# Binder design against dynactin subunit 6

The target is dynactin subunit 6 from Dothideomycetes.

Target sequence: MSHPDRARPEPNRRSSTAPKRTSMLPKPSSVFLDSSVLIAQHAQLTGTQPITIGPNTVLHPHCKLSSALAPVVLGEGCVVFERAKVGVGMGAELDAGSRRSSVAPTRITANVRESMRSEGTFLGKNVVVESNAIVEAAEVGEGTVIEVSAVVGRGSIIGKYCTISSSSYLPPNTRLPDYTVVFSGSQQRVDRTLQLHPEILDAKMTVHAKQLDMFKKLIPNNIAKWAA

Starting minibinder: SEIAELFRRILSGDGDSEEIRRLMELIQSRESYIEFMELVEEYPGDVDRYWERVINSKNKDQIFFAVFLESMKRMQRYFRLYGDYFFRR

The predicted pose of the binder on its target:
């Protein structure tokens, strides 16, 4: 028997000063999931700002999404591999001092829409974040792959169908056009192979769909822990 | 198994588009996905050479299969590190 719960009335603060429920540690209070999402055991969703995950997205074991500092949005068909970390502030786990951020500036401005985008992390459709990668980007375009252990700094805007090669580091506020390949030593260039050969892009997207099917059949889904 | 036989025929150059499509139809269950990943791990040199052989192909089934093999090859490293997690429970 499940209750719809009651919204704790705002409340909250009544007898119990509504601290967030800690029994579902570390569940964010505002997680919005499509019913088709696959969330593996030991995936971690934390933070109190919204986390929204679109259809068919797969979260592998031990990945981490954190909305502690800003919202996180994953589009349809994304894949986040083991120990990948998505969300503003995830880079500070490697660099224990970087979050000393100068004093948190005021986040509300006249350009709220742009500011909110800059303050969050938004992944487009079919984005892949491979193991140990850290993504604090403001936006990552459709079809982009962030390979093993790559780091994409806060505020970056990454185009569609980019490849951020393994162990690359993109500093904060990097802007990459569509179809950019970043490789060792932070070198980058626009690789027009996918633009010039649409059959290869079609194959990659078809294979991506097959991989989502494979994950659904291999990974036990723990979405019930997170669904309200 | 038919998956293993088709896999080897395609990588040796003896398979055609219909055999590629048949193989992809067979890889639909948990067990067949696992079998296929094990085959990719067992024949790494042949997998690497497949893309080189079909690089200029106009055959969309060959292009698709090459991309699929590359995807599975990238996954085998991943499953080697974390496969117990997927398969044990």
């Amino acid at each position: 028997m499940s209750h719809p719960d009651r919204a704790r009335p705002e409340p909250n603060r009544r007898s119990s000063t509504a601290p967030k429920r800690t029994s579902m540690l570390p569940k964010p209070s505002s997680v919005f999931l499509d019913s088709s999402v696959l969330i593996a055991q030991h995936a971690q969703l934390t933070g109190t700002q919204p986390i929204t995950i679109g259809p068919n997205t797969v979260l592998h074991p031990h990945c981490k999404l954190s909305s502690a500092l800003a919202p996180v949005v994953l589009g349809e068909g994304c894949v986040v591999f083991e120990r990948a970390k998505v969300g503003v502030g995830m880079g500070a786990e490697l660099d224990a001092g970087s979050r000393r951020s100068s004093v948190a500036p005021t986040r509300i401005t006249a350009n709220v829409r742009e500011s909110m985008r800059s303050e969050g992390t938004f992944l487009g459709k079919n984005v892949v974040v491979e193991s140990n990668a850290i993504v604090e980007a403001a936006e990552v375009g459709e079809g982009t792959v962030i390979e093993v252990s790559a780091v994409v700094g806060r505020g970056s805007i990454i185009g569609k169908y980019c490849t951020i090669s393994s162990s690359s580091y993109l500093p904060p506020n990097t802007r990459l056009p569509d179809y950019t390949v970043v490789f060792s030593g932070s070198q980058q260039r626009v690789d027009r192979t996918l633009q010039l050969h649409p059959e290869i892009l079609d194959a990659k997207m078809t294979v991506h769909a097959k991989q989502l099917d494979m994950f659904k059949k291999l990974i036990p889904n723990n979405i019930a822990k997170w669904a309200a | 198994s038919e998956i293993a036989e088709l896999f080897r025929r395609i990588l040796s150059g003896d398979g055609d588009s219909e055999e590629i499509r048949r193989l992809m139809e067979l890889i639909q269950s948990r067990e067949s996905y696992i079998e296929f990943m094990e085959l990719v791990e067992e024949y790494p040199g042949d997998v690497d050479r497949y893309w080189e052989r079909v690089i200029n192909s106009k055959n969309k089934d060959q292009i698709f299969f090459a991309v699929f093999l590359e995807s599975m090859k990238r996954m085998q490293r991943y499953f080697r590190l974390y496969g117990d997690y997927f398969f044990r429970r």

All structures here are computed, and every statement about binding comes from a prediction rather than a measurement.

## 1. Arg30→Asn

Arg30→Asn, in helix 3 of the starting binder, is expected to reduce affinity sharply. Arg30 lies against target Leu218 and hydrogen-bonds to its backbone, while the shorter Asn keeps only the packing. Binder Met24 and Ile27 also lose backbone hydrogen bonds to target Lys210, and binder Tyr33 loses its bond to target Asp213, suggesting a wider disturbance. The starting design remains the current lead.

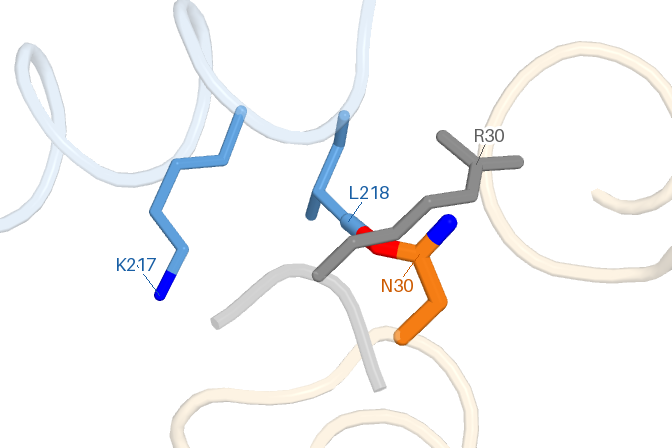
Arg30→Asn near target Lys217 and Leu218, with the old side chain gray, the new one orange and target residues blue. These views use one predicted model apiece and draw its polar contacts as dashes; the text goes by what most predictions agree on, which may be fewer bonds.

## 2. Gln28→Trp

Predicted binding is weaker with Gln28→Trp, in the binder loop before helix 3. Trp keeps the backbone hydrogen bond to target Lys217 and adds packing against target Lys210. However, binder Met24 and Tyr33 lose contacts with that lysine, so the bulky ring may displace more than it contributes.

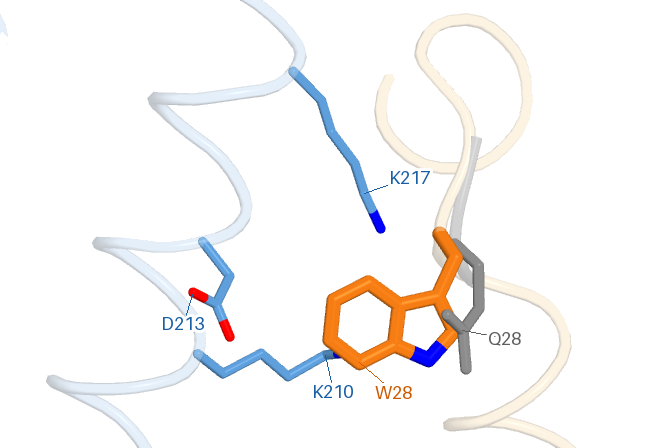
Gln28→Trp with target Lys210, Asp213 and Lys217, the old binder overlaid on the new pose.

## 3. Tyr33→Lys

With Tyr33→Lys in binder helix 3, predicted affinity decreases steeply. Tyr33 hydrogen-bonds to target Lys210 and Asp213 and rests against Lys210, Met214 and Lys217. The mutant cannot be placed reliably, so its contacts are unknown. A flexible, positive side chain plausibly makes a poor substitute for a ring flanked by target lysines.

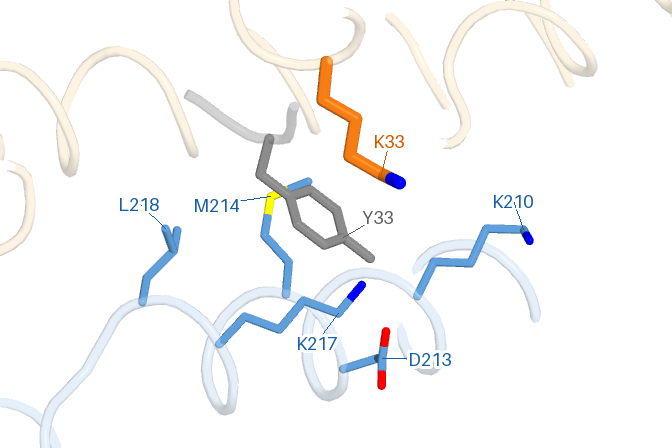
Tyr33→Lys with target Lys210, Asp213, Met214, Lys217 and Leu218.

## 4. Phe86→Tyr

Phe86→Tyr, near the end of binder helix 5, is expected to enhance affinity. Both rings sit against target His60 and Ile219, but Tyr also hydrogen-bonds to target His60 and Glu82. The added hydroxyl appears to find polar partners at no cost to packing. This mutant becomes the current lead.

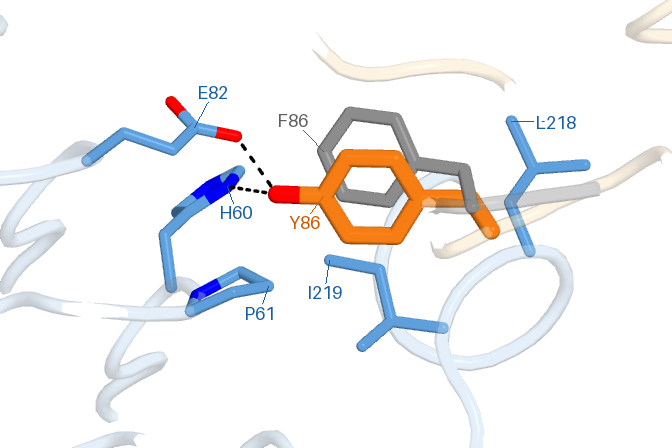
Phe86→Tyr among target His60, Pro61, Glu82, Leu218 and Ile219.

## 5. Arg30→Met

Arg30→Met in the binder is predicted to be very harmful. In the current lead, Arg30 simply rests against target Leu218, and Met does too, so direct contacts do not explain the drop. As with Asn, the bonds from binder Ile27 to target Lys210 and from binder Tyr33 to target Asp213 disappear. Arginine may help hold this region in position.

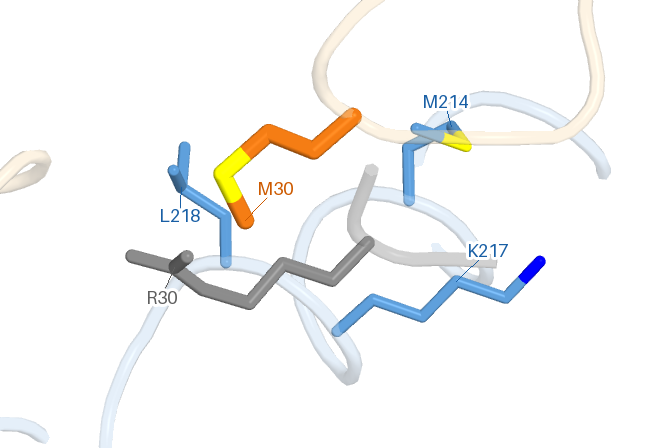
Arg30→Met beside target Met214, Lys217 and Leu218.

## 6. Tyr33→Phe and Tyr78→Phe

Predicted affinity decreases when Tyr33→Phe in binder helix 3 is combined with Tyr78→Phe in helix 5. Phe33 cannot hydrogen-bond to target Asp213, and it touches Met214 and Leu218 while losing Lys210 and Lys217. The ring at binder position 78 trades target Phe81 for His60 and Glu82. Either missing hydroxyl could matter, and the pair does not separate them.

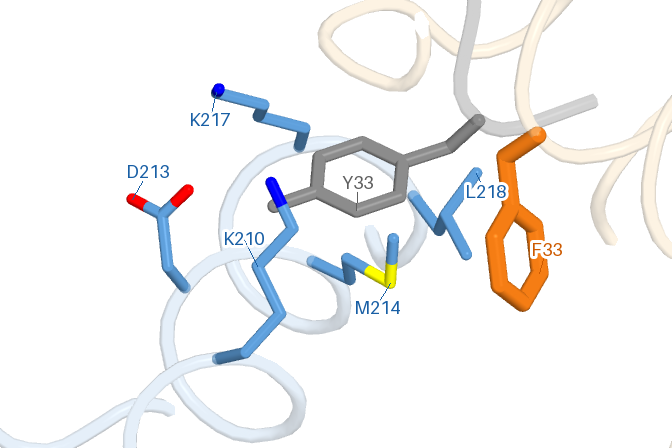
Tyr33→Phe with target Lys210, Asp213, Met214, Lys217 and Leu218.

## 7. Tyr86→Glu

The binder change Tyr86→Glu gives weaker predicted binding. Tyrosine's hydrogen bonds to target His60 and Glu82 and its packing against His60 and Ile219 give way to faint contact with Gln41 and His42. Polarity alone seems insufficient here: Glu lacks the ring, and its charge may be unwelcome near target Glu82.

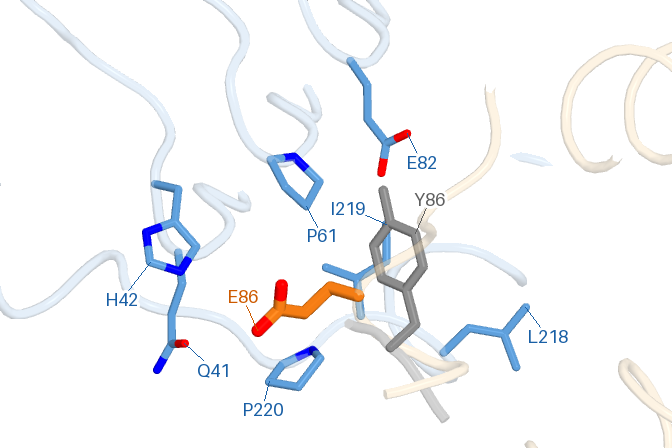
Tyr86→Glu with surrounding target residues including Gln41, His42, Glu82 and Ile219.

## 8. Met37→Gln

Met37→Gln, in binder helix 3, is expected to reduce affinity. Met only grazes target Met214 and Leu218, and Gln makes no consistent contact. Binder Tyr33 meanwhile loses its interactions with target Lys210, Asp213 and Lys217. The nonpolar methionine, a helical turn away, may therefore act mainly by supporting that tyrosine.

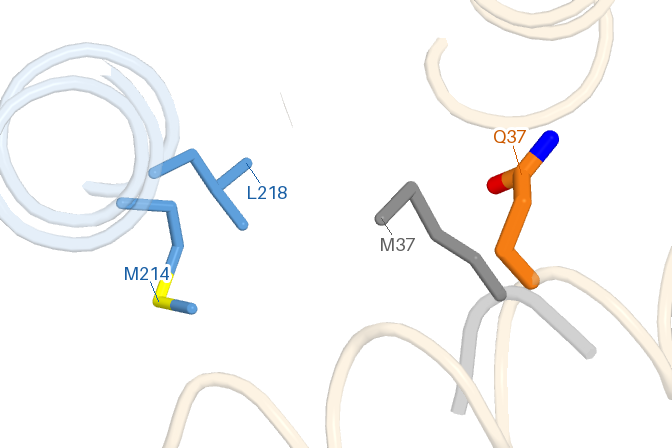
Met37→Gln near target Met214 and Leu218.

## 9. Ser29→Leu

Ser29→Leu, in the binder loop, is predicted to be harmful. Ser brushes target Lys217 and Leu brushes target Met214, which explains little. Binder Ile27 and Tyr33 lose contacts with target Lys210, and Tyr33 no longer bonds to target Asp213. A small polar residue may better suit the turn into helix 3.

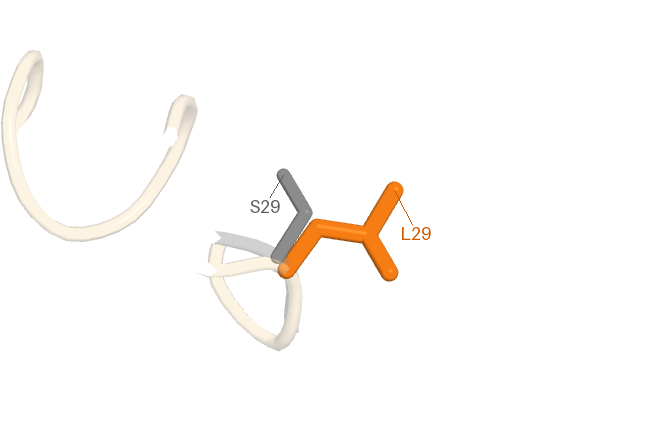
Ser29→Leu with the old binder overlaid on the new pose and no target residue close enough to draw.

## 10. Gln28→Asp

Predicted affinity is essentially unchanged by Gln28→Asp in the binder loop. The backbone hydrogen bond to target Lys217 persists, as it does with Trp, but Asp adds no bulk against target Lys210. Elsewhere, binder Tyr86 loses its bond to target Glu82, while binder Tyr78 gains one to that residue's backbone. The current lead keeps Gln28.

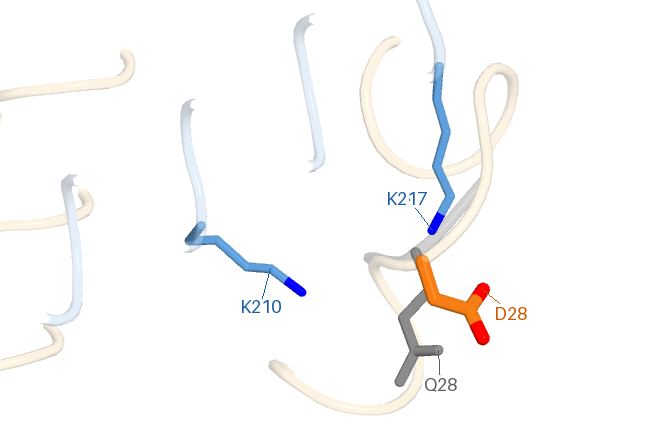
Gln28→Asp beside target Lys210 and Lys217.

## 11. Met72→Gln

Met72→Gln, in binder helix 5, is predicted to be harmless, though no improvement. Packing against target Met214 is exchanged for a hydrogen bond to target Gln211. The pose shifts, with contacts to target Lys210 lost and a salt bridge gained between binder Arg74 and target Glu147. These effects may roughly cancel, and the change is not carried forward.

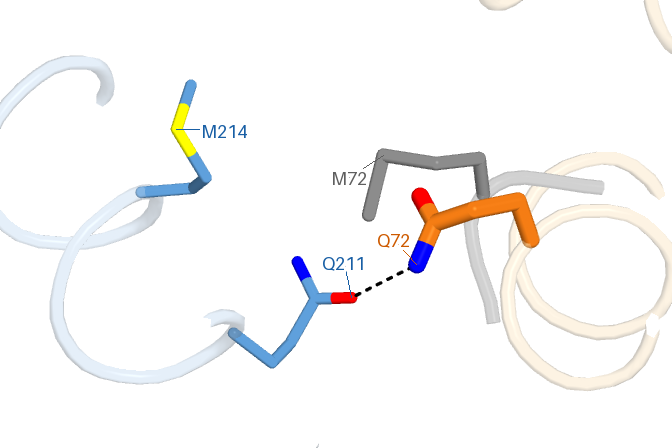
Met72→Gln with target Gln211 and Met214.

## 12. Phe68→Leu

Phe68→Leu in binder helix 5 lowers predicted affinity. Phe spans target Val207 and Lys210, whereas Leu reaches only Val207. Binder Ile27 and Tyr33 also lose contacts with that lysine. The larger ring probably helps enclose its hydrocarbon stem, a job Leu seems too short to do.

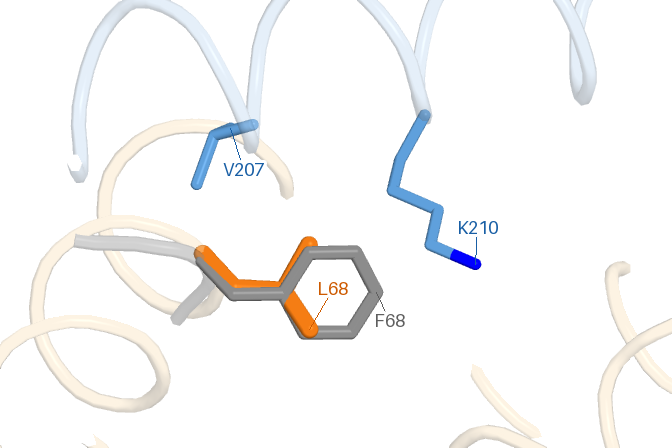
Phe68→Leu beside target Val207 and Lys210.

## 13. Arg30→Tyr and Met75→Ala

Together, Arg30→Tyr in binder helix 3 and Met75→Ala in helix 5 make predicted binding much weaker. Tyr30 still lies against target Leu218, but binder Tyr33 again loses its bond to target Asp213. Met75 nestles among target Phe81, Met214 and Phe215, while Ala only skims Gln211. Vacating that hydrophobic patch looks costly, but other Arg30 replacements fare very poorly alone, so the blame cannot be apportioned.

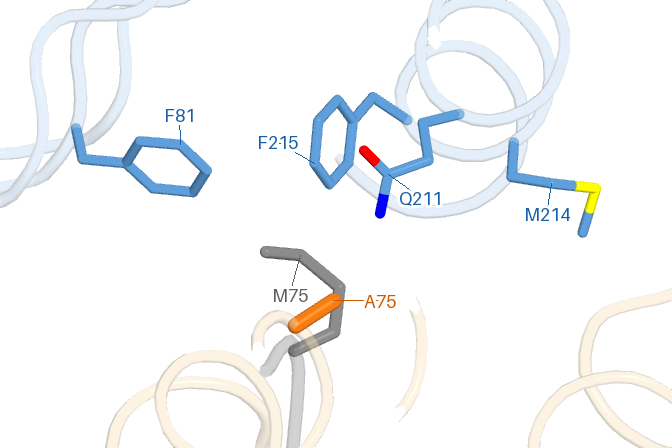
Met75→Ala among target Phe81, Gln211, Met214 and Phe215.

## 14. Gln28→Asp and Phe64→Leu

Predicted affinity increases with Gln28→Asp in the binder loop plus Phe64→Leu in helix 5. Asp28 keeps the backbone bond to target Lys217, and position 64 moves from target Thr206 and Val207 to Ala203 and Thr206. Binder Tyr33 gains a bond to the backbone of target Lys210, and binder Phe79 meets target Phe215, although binder Tyr86 loses its bond to target Glu82.

Since Asp28 alone makes no appreciable difference, Leu64 is the likelier contributor, perhaps letting the helices settle together more comfortably. This mutant becomes the current lead, with both changes joining Tyr86.

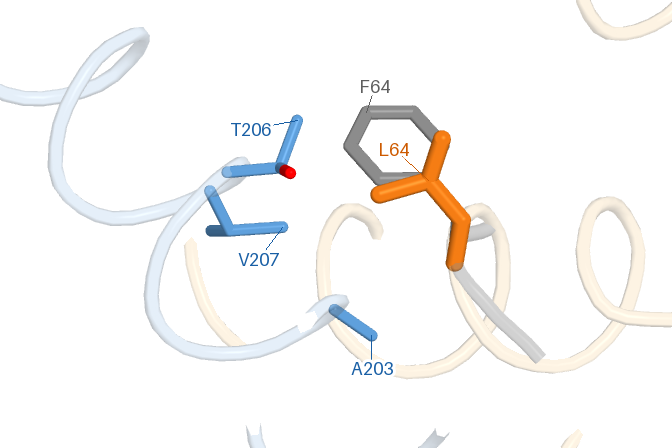
Phe64→Leu with target Ala203, Thr206 and Val207.

## 15. Tyr78→Gly

A large loss of affinity is predicted for Tyr78→Gly in binder helix 5. Tyr leans against target Phe81, while Gly has no lasting contact. The distant binder residues Met24, Asp28 and Tyr33 also lose interactions with target Lys210 or Lys217. Beyond removing a ring, glycine may loosen the helix that carries much of the interface.

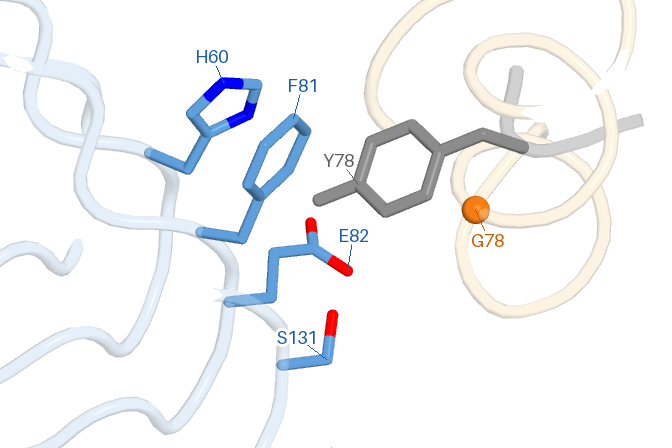
Tyr78→Gly near target His60, Phe81, Glu82 and Ser131.

## 16. Tyr86→Lys and Phe87→Trp

The pair Tyr86→Lys and Phe87→Trp, at the end of binder helix 5, is expected to reduce affinity. Lys86 gives up tyrosine's contacts with target His60, Pro61 and Ile219 and merely grazes Pro220. Trp87 rests against target Leu218 as Phe does, but the pose shifts and binder Arg30 loses its hold on that leucine. Losing the ring at 86 echoes the Glu mutant, though Trp87 may share responsibility.

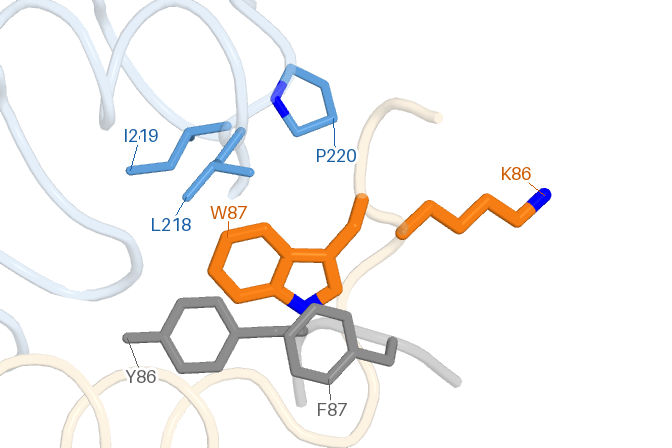
Tyr86→Lys and Phe87→Trp with target Leu218, Ile219 and Pro220, the old binder overlaid on the new pose.

## 17. Phe87→Leu

On its own, the binder change Phe87→Leu leaves predicted binding about the same. Packing against target Leu218 dwindles to a light touch, and nothing else is gained or lost. The contact may be dispensable because several other binder residues cover that leucine. The current lead keeps Phe87.

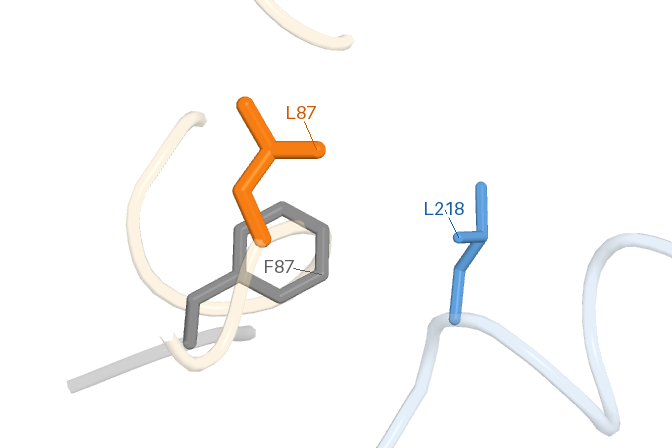
Phe87→Leu next to target Leu218.

## 18. Tyr33→Leu

Tyr33→Leu in binder helix 3 is predicted to be harmful. Leu retains target Met214 and Leu218 but loses the packing and hydrogen bonds with Lys210 and Asp213, along with contact to Lys217. Binder Ile34 and Met75 lose packing too. Taken with Phe and Lys, this suggests that the site favors a ring and hydroxyl together. The change is not kept.

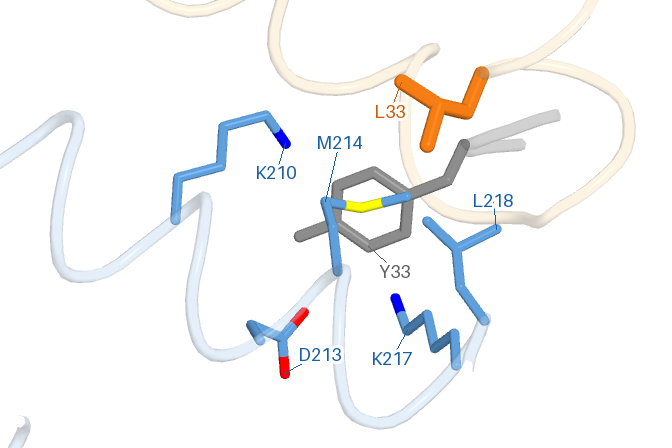
Tyr33→Leu with target Lys210, Asp213, Met214, Lys217 and Leu218.

## The best design

The best design is mutant 14, carrying Gln28→Asp, Phe64→Leu and Phe86→Tyr. Its interface is modelled with confidence, and its predicted binding is stronger than that of the starting design.

Final sequence: SEIAELFRRILSGDGDSEEIRRLMELIDSRESYIEFMELVEEYPGDVDRYWERVINSKNKDQILFAVFLESMKRMQRYFRLYGDYYFRR

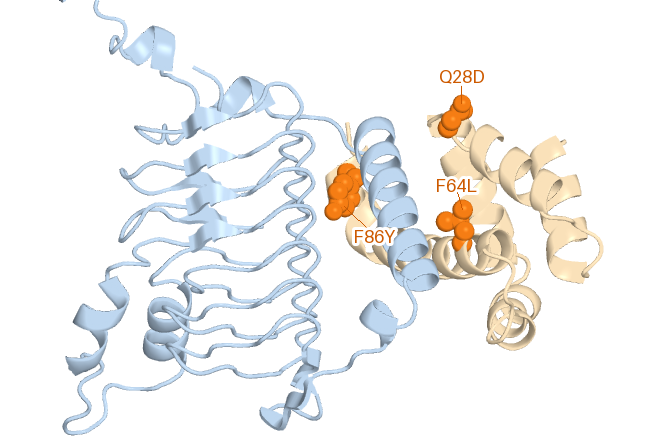
The whole final complex, with the target pale blue, the binder pale orange and side chains that differ from the start as orange spheres.

## What the target wants from a binder

The predictions favor a binder that covers the target's helical surface from Ile200 to Leu218 and extends to His60 and Phe81. In binder helix 3, they favor Tyr33, whose ring lies over target Met214 and whose hydroxyl can pair with Asp213. They also strongly favor Arg30 beside target Leu218, for reasons the contacts only partly reveal. Met37 and a small Ser29 appear to provide support, while the binder's backbone at 24, 27 and 28 bonds to target Lys210 and Lys217.

Along binder helix 5, the preferred residues are Leu64 against target Ala203 and Thr206, Phe68 across Val207 and Lys210, Tyr78 against Phe81, and Tyr86 for both packing and hydrogen bonding at His60. Binder Met75 fills the hydrophobic patch formed by target Phe81, Met214 and Phe215, although its contribution is not tested alone. Asp28, Gln72 and Leu87 are tolerated in the binder.

The predictions disfavor bulky hydrophobic residues at binder positions 28 and 29, replacements for Arg30 or Tyr33, glycine at 78, and charged residues in place of the ring at 86. Many mutants with weaker predicted binding disturb the contacts around target Lys210 and Asp213, so a new contact is best judged alongside what it costs there.